# Antibody contacts with a TrmB family regulator

The target is a TrmB family transcriptional regulator from Salinigranum: MTQLAAPTTQSTTVDPLPSAIDSASAKLVYLYLDTVGPTTITELSAALDMRMLGLYSVLDTLASDGLVDSEGETYFLA

The starting antibody Fv, with its heavy (HC) and light (LC) chains each numbered sequentially, is: VH: QVQLKQSGPGLVQPGGSLSITCTVSGFSLTSYYVHWVRQSPGKGLEWLGVILSDGSTNYNTPFTSRLSINKDNSKSQVFFKMNSLQSNDTAIYYCARSKVGSRRAFDYWGQGTLVTVSA VL: DIQMTQSPVILSVSPGERVSFSCRASQSVKYVVHWYQQRTNGSPRLLIKYAIILKSGIPSRFSGSGSGTDFTLSINSVESEDIADYYCQQSYSSIKTFGAGTKLELK

Structure prediction before any mutation:
Amino acid sequence: MTQLAAPTTQSTTVDPLPSAIDSASAKLVYLYLDTVGPTTITELSAALDMRMLGLYSVLDTLASDGLVDSEGETYFLA
Amino acid sequence: QVQLKQSGPGLVQPGGSLSITCTVSGFSLTSYYVHWVRQSPGKGLEWLGVILSDGSTNYNTPFTSRLSINKDNSKSQVFFKMNSLQSNDTAIYYCARSKVGSRRAFDYWGQGTLVTVSA
Amino acid sequence: DIQMTQSPVILSVSPGERVSFSCRASQSVKYVVHWYQQRTNGSPRLLIKYAIILKSGIPSRFSGSGSGTDFTLSINSVESEDIADYYCQQSYSSIKTFGAGTKLELK
């Protein structure tokens, strides 16, 4: 995936991003959930400095690709 | 109502083969994965493999040479076959469902099939 | 394979007490740990997914916590129906592994 280059840090192992993720916003949300775990929409919005409407759009795309799911307002990797 | 129903118990002679049918209802095999797990006194709960919604499979390493999982989507049936059973294969065998995704929990389980391999 | 180590082997508590089950992974599994209950002669039943998310229909007295390598399942007020074996399971790896379980008994 040409835009998918997850940095690897010495103290934290980060899995490669799925090739299906192609926008920078979607990569950021995916990486955050992969690292931090189940996160509410409000926490995601605050942590990533993303507007709620845009964040819902990104999460909907990730969910339609089978990469993200939710329980109430809490989102997590599938 | 989500259900997974397994074919009944089996007695297998050493070197024999095991076949279990898991019949599902309340969901489509084209939209979910089906995993196989066994439970034995020696090894506890042990994941054996999975058939994905697209029909591809992934098997736990010790079983790759003797395990085959297939399905018939139209009949809502998953077929588990294992060859070359020995006494340490005596266990309760379960089918279990997960949503699509590599990190999912197994949210519904079959009733289990007791398989005894006689000495 | 990632080893999941549960402790203790047996927990004995009185009705109404709080109880906690420990699960430790041999390497980081992030938050990808699921908890199951198995009653005598029953199949495993999903309680908690992704370390902290209660499955729909599970009583709110059950909760989960932890990340990385250390995970806890808790029952804040044990009831007689909670007598069972409890298992943790990691799904972080493509090869899934379970802990050996903890048996809950009532005194």
């Amino acid at each position: 995936m040409t835009q998918l280059a997850a940095p690897t840090t010495q103290s934290t192992t980060v899995d490669p991003l799925p090739s299906a993720i192609d926008s920078a916003s979607a990569k950021l949300v995916y990486l955050y959930l992969d690292t931090v775990g189940p996160t509410t929409i409000t926490e995601l919005s605050a942590a990533l400095d993303m507007r709620m409407l845009g964040l819902y759009s990104v999460l909907d795309t990730l969910a339609s690709d089978g990469l993200v799911d939710s329980e109430g307002e809490t989102y997590f990797l599938a | 109502q989500v259900q997974l129903k397994q074919s009944g118990p089996g007695l297998v002679q050493p070197g024999g083969s095991l076949s279990i049918t898991c019949t599902v209802s309340g969901f489509s095999l084209t939209s979910y994965y089906v995993h196989w797990v066994r439970q034995s006194p020696g090894k506890g709960l042990e994941w054996l493999g999975v058939i994905l919604s697209d029909g591809s499979t992934n098997y736990n390493t010790p079983f790759t040479s003797r395990l085959s999982i297939n399905k018939d989507n139209s009949k809502s049936q998953v077929f588990f076959k294992m060859n070359s059973l020995q006494s340490n294969d005596t266990a309760i065998y379960y089918c279990a469902r997960s949503k699509v995704g590599s990190r999912r929990a197994f949210d519904y389980w079959g009733q289990g099939t007791l398989v005894t391999v006689s000495a | 394979d990632i080893q999941m180590t549960q402790s203790p082997v047996i927990l004995s508590v009185s009705p109404g007490e709080r109880v906690s089950f420990s699960c430790r992974a041999s390497q980081s599994v992030k938050y990808v740990v699921h908890w199951y209950q198995q009653r005598t002669n029953g199949s495993p039943r999903l309680l908690i997914k992704y370390a902290i998310i209660l499955k729909s229909g599970i009583p709110s007295r059950f909760s989960g916590s932890g990340s990385g390598t250390d995970f806890t399942l808790s029952i804040n007020s044990v009831e007689s129906e909670d007598i069972a074996d409890y298992y943790c399971q990691q799904s972080y790896s493509s090869i899934k592994t379970f802990g050996a379980g903890t048996k809950l008994e009532l005194k």

All structures and changes in binding described here come from computation, not measurement.

## CDR-H3 and the light-chain loops

The first candidate, HC R103K in CDR-H3 + LC Y31F in CDR-L1, scores below the starting design. Both replacements are conservative, keeping a positive charge and an aromatic ring. Neither antibody settles into a reliable pose, so contacts cannot explain the difference. The starting design remains the template, the best design so far, on which each candidate is built.

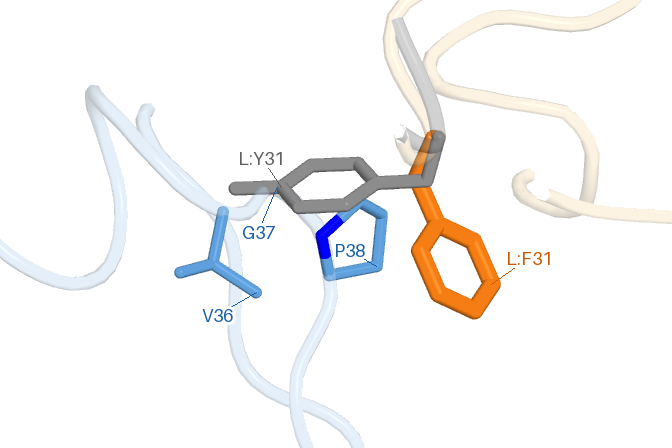
LC Y31F near target V36, G37 and P38, with the old binder laid onto the new pose; old side chains are gray, new ones orange and target residues blue. The close-ups each come from a single predicted structure, whose polar contacts are dashed; the text follows the consensus of the predictions, so the two can differ.

With HC R104Q in CDR-H3 + LC Y31H, predicted affinity rises sharply. A well-defined pose emerges, in which HC Q104 hydrogen-bonds to target D69 and LC H31 rests against target D34, G37 and P38. The glutamine amide suits a carboxylate partner, and the histidine ring offers a flat face to the target's loop. This pair alone cannot show which matters more, and both enter the template.

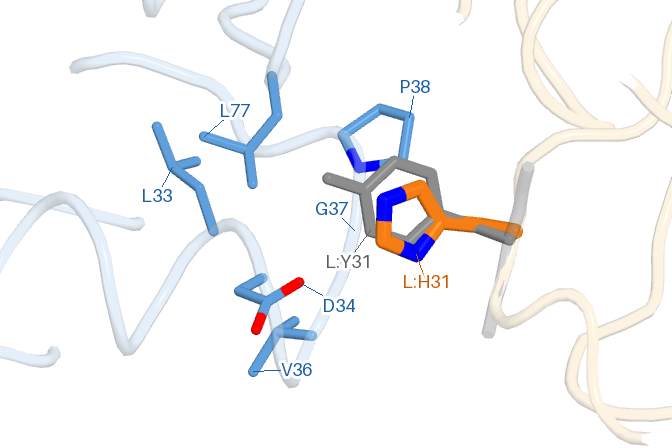
LC Y31H with target L33, D34, V36, G37, P38 and L77.

The modelled interface deteriorates with HC G101S in CDR-H3 + LC I52V in CDR-L2. Where glycine only grazes target A78, serine packs against it and hydrogen-bonds to its backbone, while the smaller valine still reaches target P38. Elsewhere, however, HC R103 loses its salt bridge to target D34, and LC Y50 its hydrogen bond to the backbone of target L77. The local gain may come at the cost of the wider fit, and the template is retained.

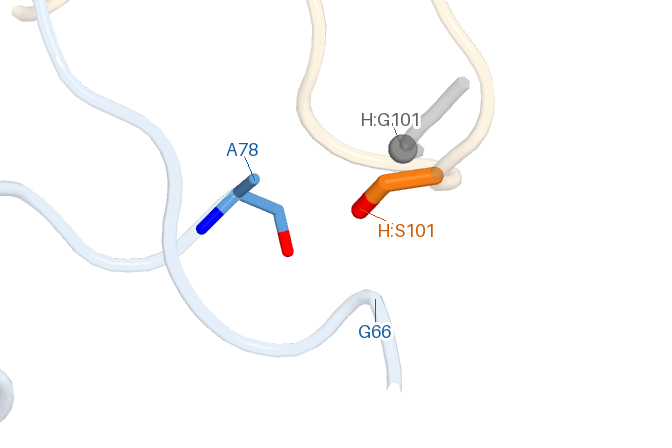
HC G101S with target G66 and A78.

## The light-chain framework and nearby loops

LC K49R, a framework replacement bordering CDR-L2, causes a steep fall in predicted affinity. The template's lysine lies against target E71, on a strand, and forms a salt bridge with it. Arginine keeps the charge, yet the candidate has no dependable pose. Its longer side chain and broad guanidinium group presumably fit this site poorly, so lysine stays.

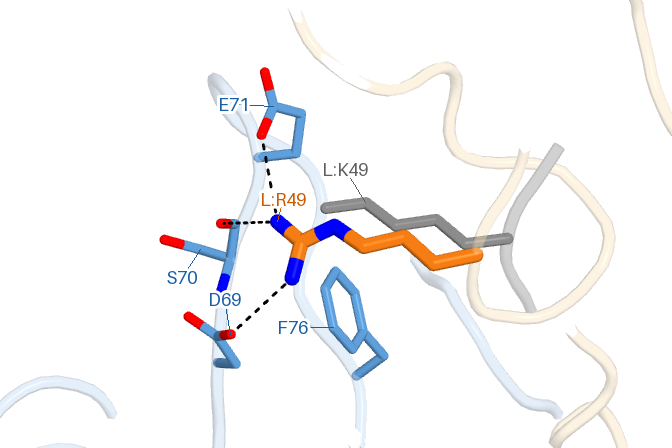
LC K49R with target D69, S70, E71 and F76.

HC G101Y + LC K49N scores far below the template. Neutral asparagine cannot reproduce the salt bridge to target E71, and tyrosine puts a large ring where glycine leaves room beside target A78. Either could account for the loss of a defined pose, and neither is kept.

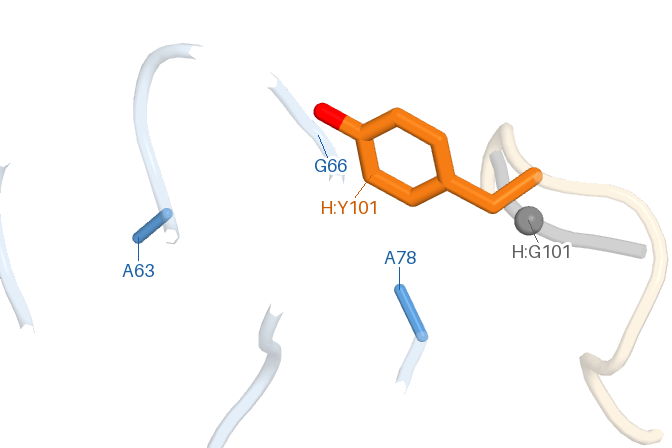
HC G101Y with target A63, G66 and A78.

The reversion LC H31Y leaves predicted affinity essentially unchanged. Tyrosine covers target D34, G37 and P38 as histidine does and adds a hydrogen bond to the backbone of target L33, while the salt bridge between HC R103 and target D34 disappears. Because this candidate differs from the starting design only by HC R104Q, that replacement appears sufficient for the earlier large gain. The template keeps histidine, although either ring serves.

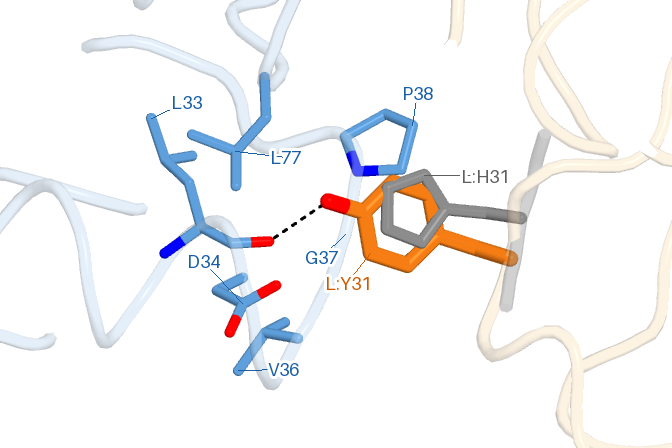
LC H31Y with target L33, D34, V36, G37, P38 and L77.

For LC H31N + LC S56H, the latter in CDR-L2, the modelled interface deteriorates severely. Asparagine removes the ring that lies on target G37 and P38, and histidine enlarges a serine that only brushes target E71. No convincing pose remains. A need for a ring at LC position 31 would fit, but the effects cannot be separated, and both replacements are dropped.

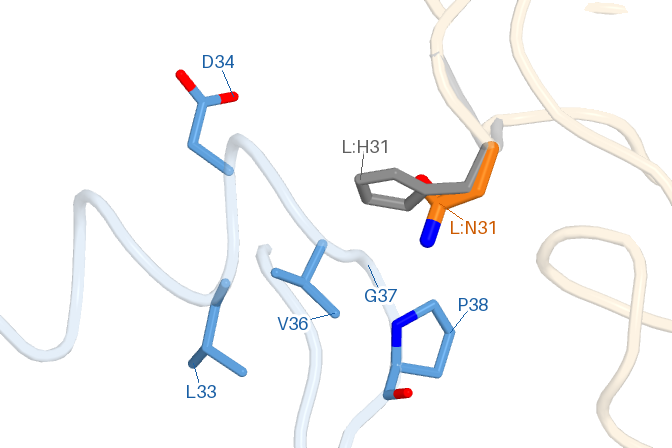
LC H31N laid onto the template's pose, with target L33, D34, V36, G37 and P38.

Predicted affinity also falls steeply with HC G101P + LC K49A. Alanine gives up the charge and reach that engage target E71, while proline restricts the CDR-H3 backbone near target A78, where glycine allows unusual angles. The pose becomes uncertain, possibly for both reasons, and the template stands.

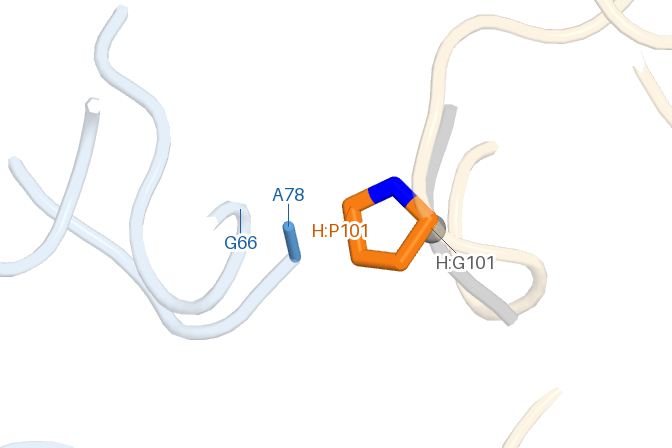
HC G101P laid onto the template's pose, with target G66 and A78.

## Loops facing the target's C-terminal end

HC S102P, in CDR-H3, improves the modelled interface. Proline makes only glancing contact with target A78, just as serine does. The difference appears next door, where HC R103 gives up its salt bridge to target D34 and gains a hydrogen bond to the backbone of target A78. Proline may stiffen the loop in a shape that favors this arrangement. The candidate becomes the template.

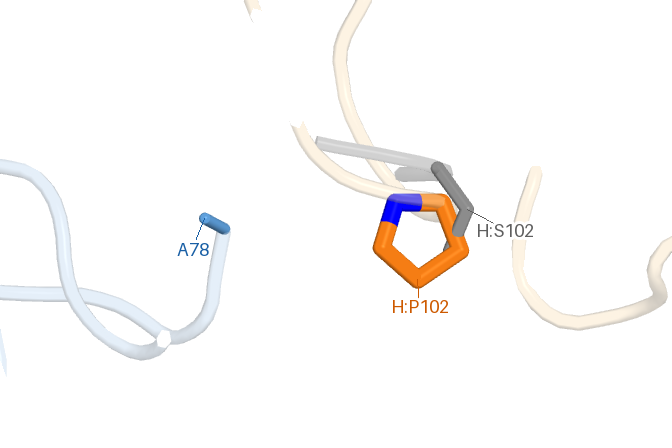
HC S102P beside target A78.

The CDR-L2 pair LC Y50F + LC I53R scores far below this template. LC Y50 packs against target P38, F76 and L77 and hydrogen-bonds to the backbone of target L77, while LC I53 contacts target P38, E71, T74 and F76. Phenylalanine lacks the hydroxyl, and arginine brings charge to a largely nonpolar patch. Either change might explain why no reliable pose is found, and both are discarded.

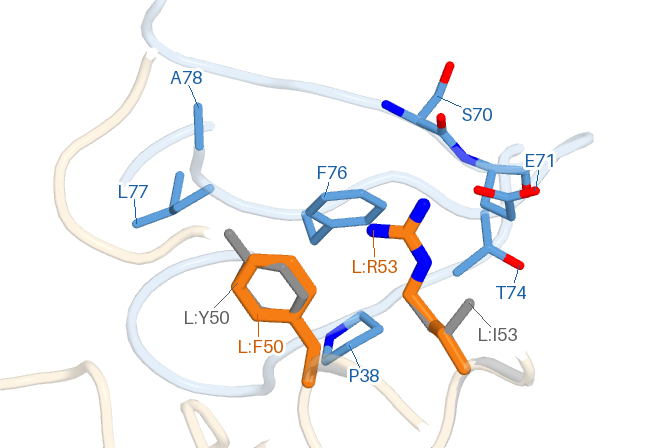
LC Y50F + LC I53R laid onto the template's pose, with target P38, S70, E71, T74, F76, L77 and A78.

With HC R103W + LC Y50K, predicted affinity drops sharply. HC R103 lies along target L77 and A78 and bonds to the latter's backbone, an arrangement that bulky tryptophan may be unable to copy. Lysine, meanwhile, removes the ring that covers target P38 and F76. The candidate has no settled pose and is set aside, with the cause unresolved between the two.

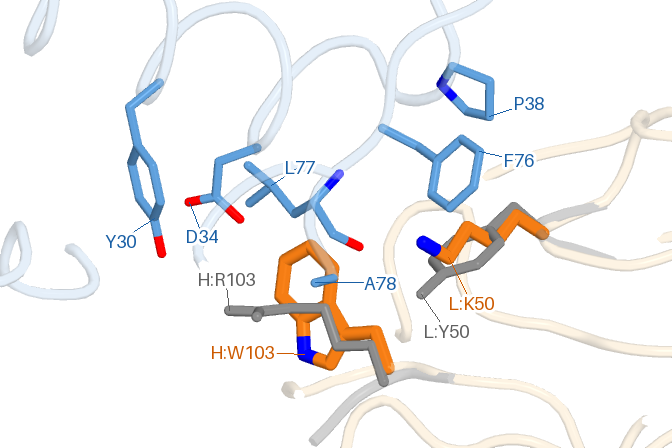
HC R103W + LC Y50K laid onto the template's pose, with target Y30, D34, P38, F76, L77 and A78.

HC G101A + LC Y92G, the latter in CDR-L3, scores below the template. Alanine packs more fully against target A78, but glycine at LC position 92 forfeits the hydrogen bond to target D15 and makes no lasting contact. HC Q104 also loses its packing on target A78, and LC Y50 its packing on target L77. These losses plausibly outweigh the added methyl contact, and neither replacement is adopted.

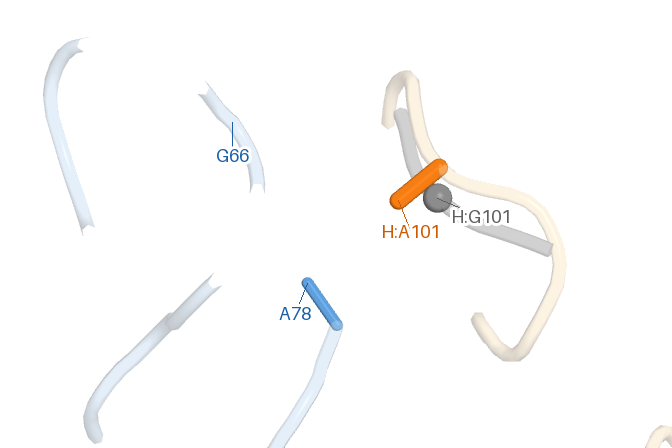
HC G101A with target G66 and A78.

## CDR-H3 and its partner loops

The modelled interface deteriorates greatly under HC P102F + LC H31R. Phenylalanine exchanges the proline's backbone constraint for bulk near target A78, and arginine substitutes a long, charged chain for the ring on target G37 and P38. With no trustworthy pose, their contributions remain unclear, and the template is unchanged.

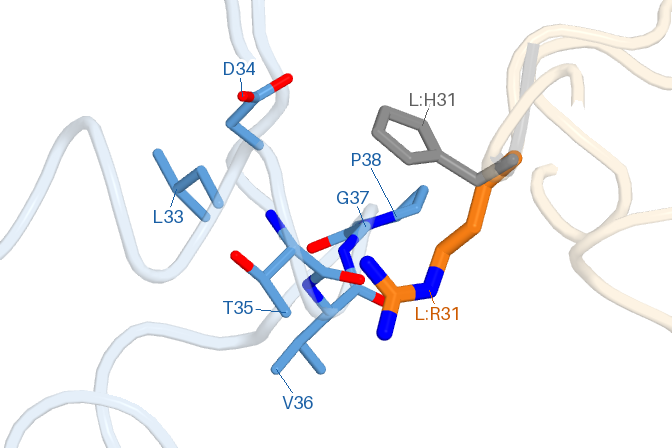
LC H31R laid onto the template's pose, with target L33, D34, T35, V36, G37 and P38.

HC K99D in CDR-H3 + LC Y50R brings a large fall in predicted affinity. HC K99 forms a salt bridge with target D69, which aspartate would be expected to repel. Arginine at LC position 50 gives up the tyrosine's aromatic packing on target P38, F76 and L77. Both are plausible reasons for the loss of a clear pose, and neither carries forward.

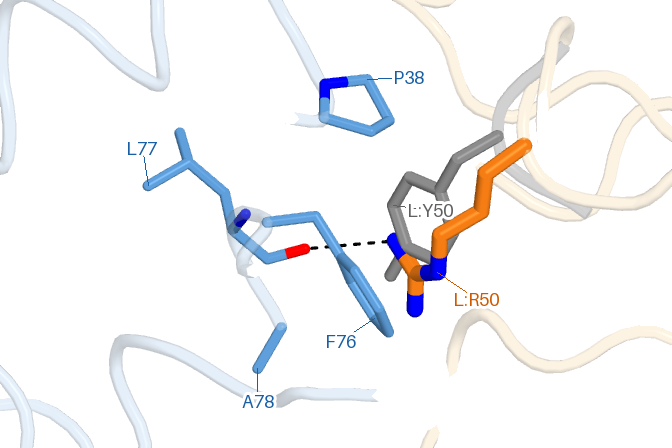
LC Y50R with target P38, F76, L77 and A78.

Predicted affinity rises with HC Y33N in CDR-H1 + HC K99R. HC position 33 makes no sustained target contact as either residue, and arginine preserves the salt bridge to target D69. The guanidinium group may pair better with that carboxylate, or asparagine may act indirectly on loop shape, but the contacts do not explain the gain. Both replacements join the template.

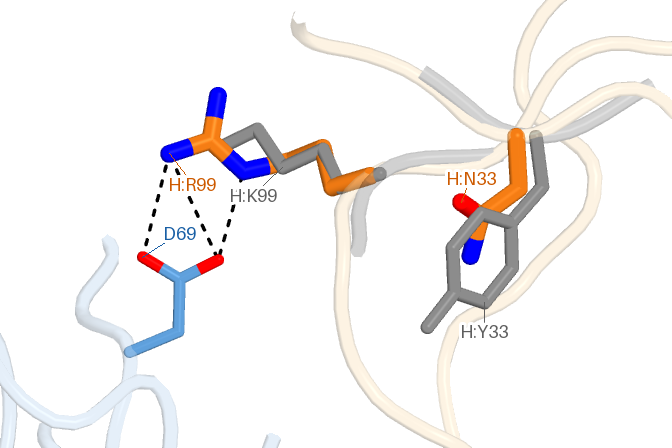
HC Y33N + HC K99R with target D69.

HC G101I scores far below the new template. Glycine sits at the margin of target A78, and with isoleucine no reliable pose survives. As this replacement stands alone, it suggests that the position lacks room for a bulky, branched residue or needs glycine's backbone freedom. That reading fits the candidates bearing serine, alanine, tyrosine and proline here, of which only those with the two smallest keep a pose. Glycine is retained.

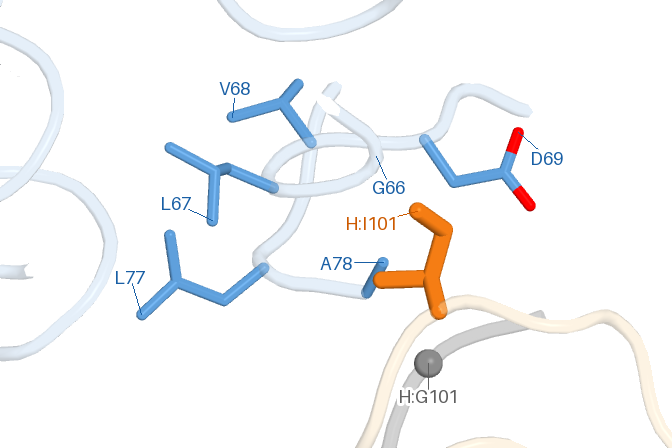
HC G101I laid onto the template's pose, with target G66, L67, V68, D69, L77 and A78.

## What the target asks of a binder

The best design carries HC Y33N + HC K99R + HC S102P + HC R104Q + LC Y31H. It scores far above the starting design and has a confidently predicted interface.

Its sequence is: VH: QVQLKQSGPGLVQPGGSLSITCTVSGFSLTSYNVHWVRQSPGKGLEWLGVILSDGSTNYNTPFTSRLSINKDNSKSQVFFKMNSLQSNDTAIYYCARSRVGPRQAFDYWGQGTLVTVSA VL: DIQMTQSPVILSVSPGERVSFSCRASQSVKHVVHWYQQRTNGSPRLLIKYAIILKSGIPSRFSGSGSGTDFTLSINSVESEDIADYYCQQSYSSIKTFGAGTKLELK

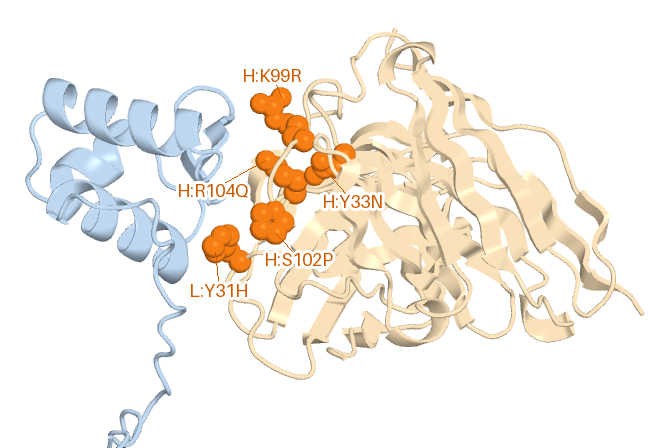
The final complex, with the target pale blue, the binder pale orange and side chains that differ from the start as orange spheres.

The predictions favor positive or hydrogen-bonding partners for the target's acidic residues. Target D69 pairs with HC R99 and HC Q104, where glutamine does much better than arginine. Target E71 pairs with LC K49, which arginine cannot replace. LC K30 forms salt bridges to target D15 and D34, although it is never varied, and LC Y92 adds a hydrogen bond to target D15.

Around target P38, F76 and L77, the favored side chains are rings and nonpolar groups: histidine or tyrosine at LC position 31, LC Y50 with its backbone hydrogen bond, and LC I52 and LC I53. Beside target A78, the models prefer HC G101 followed by HC P102, with HC R103 bonding to the target backbone.

The predictions argue against bulk at HC position 101 and against replacing LC K49. On weaker evidence from paired replacements, they also disfavor an acid facing target D69, charged residues on the patch around target P38, and removal of LC Y92.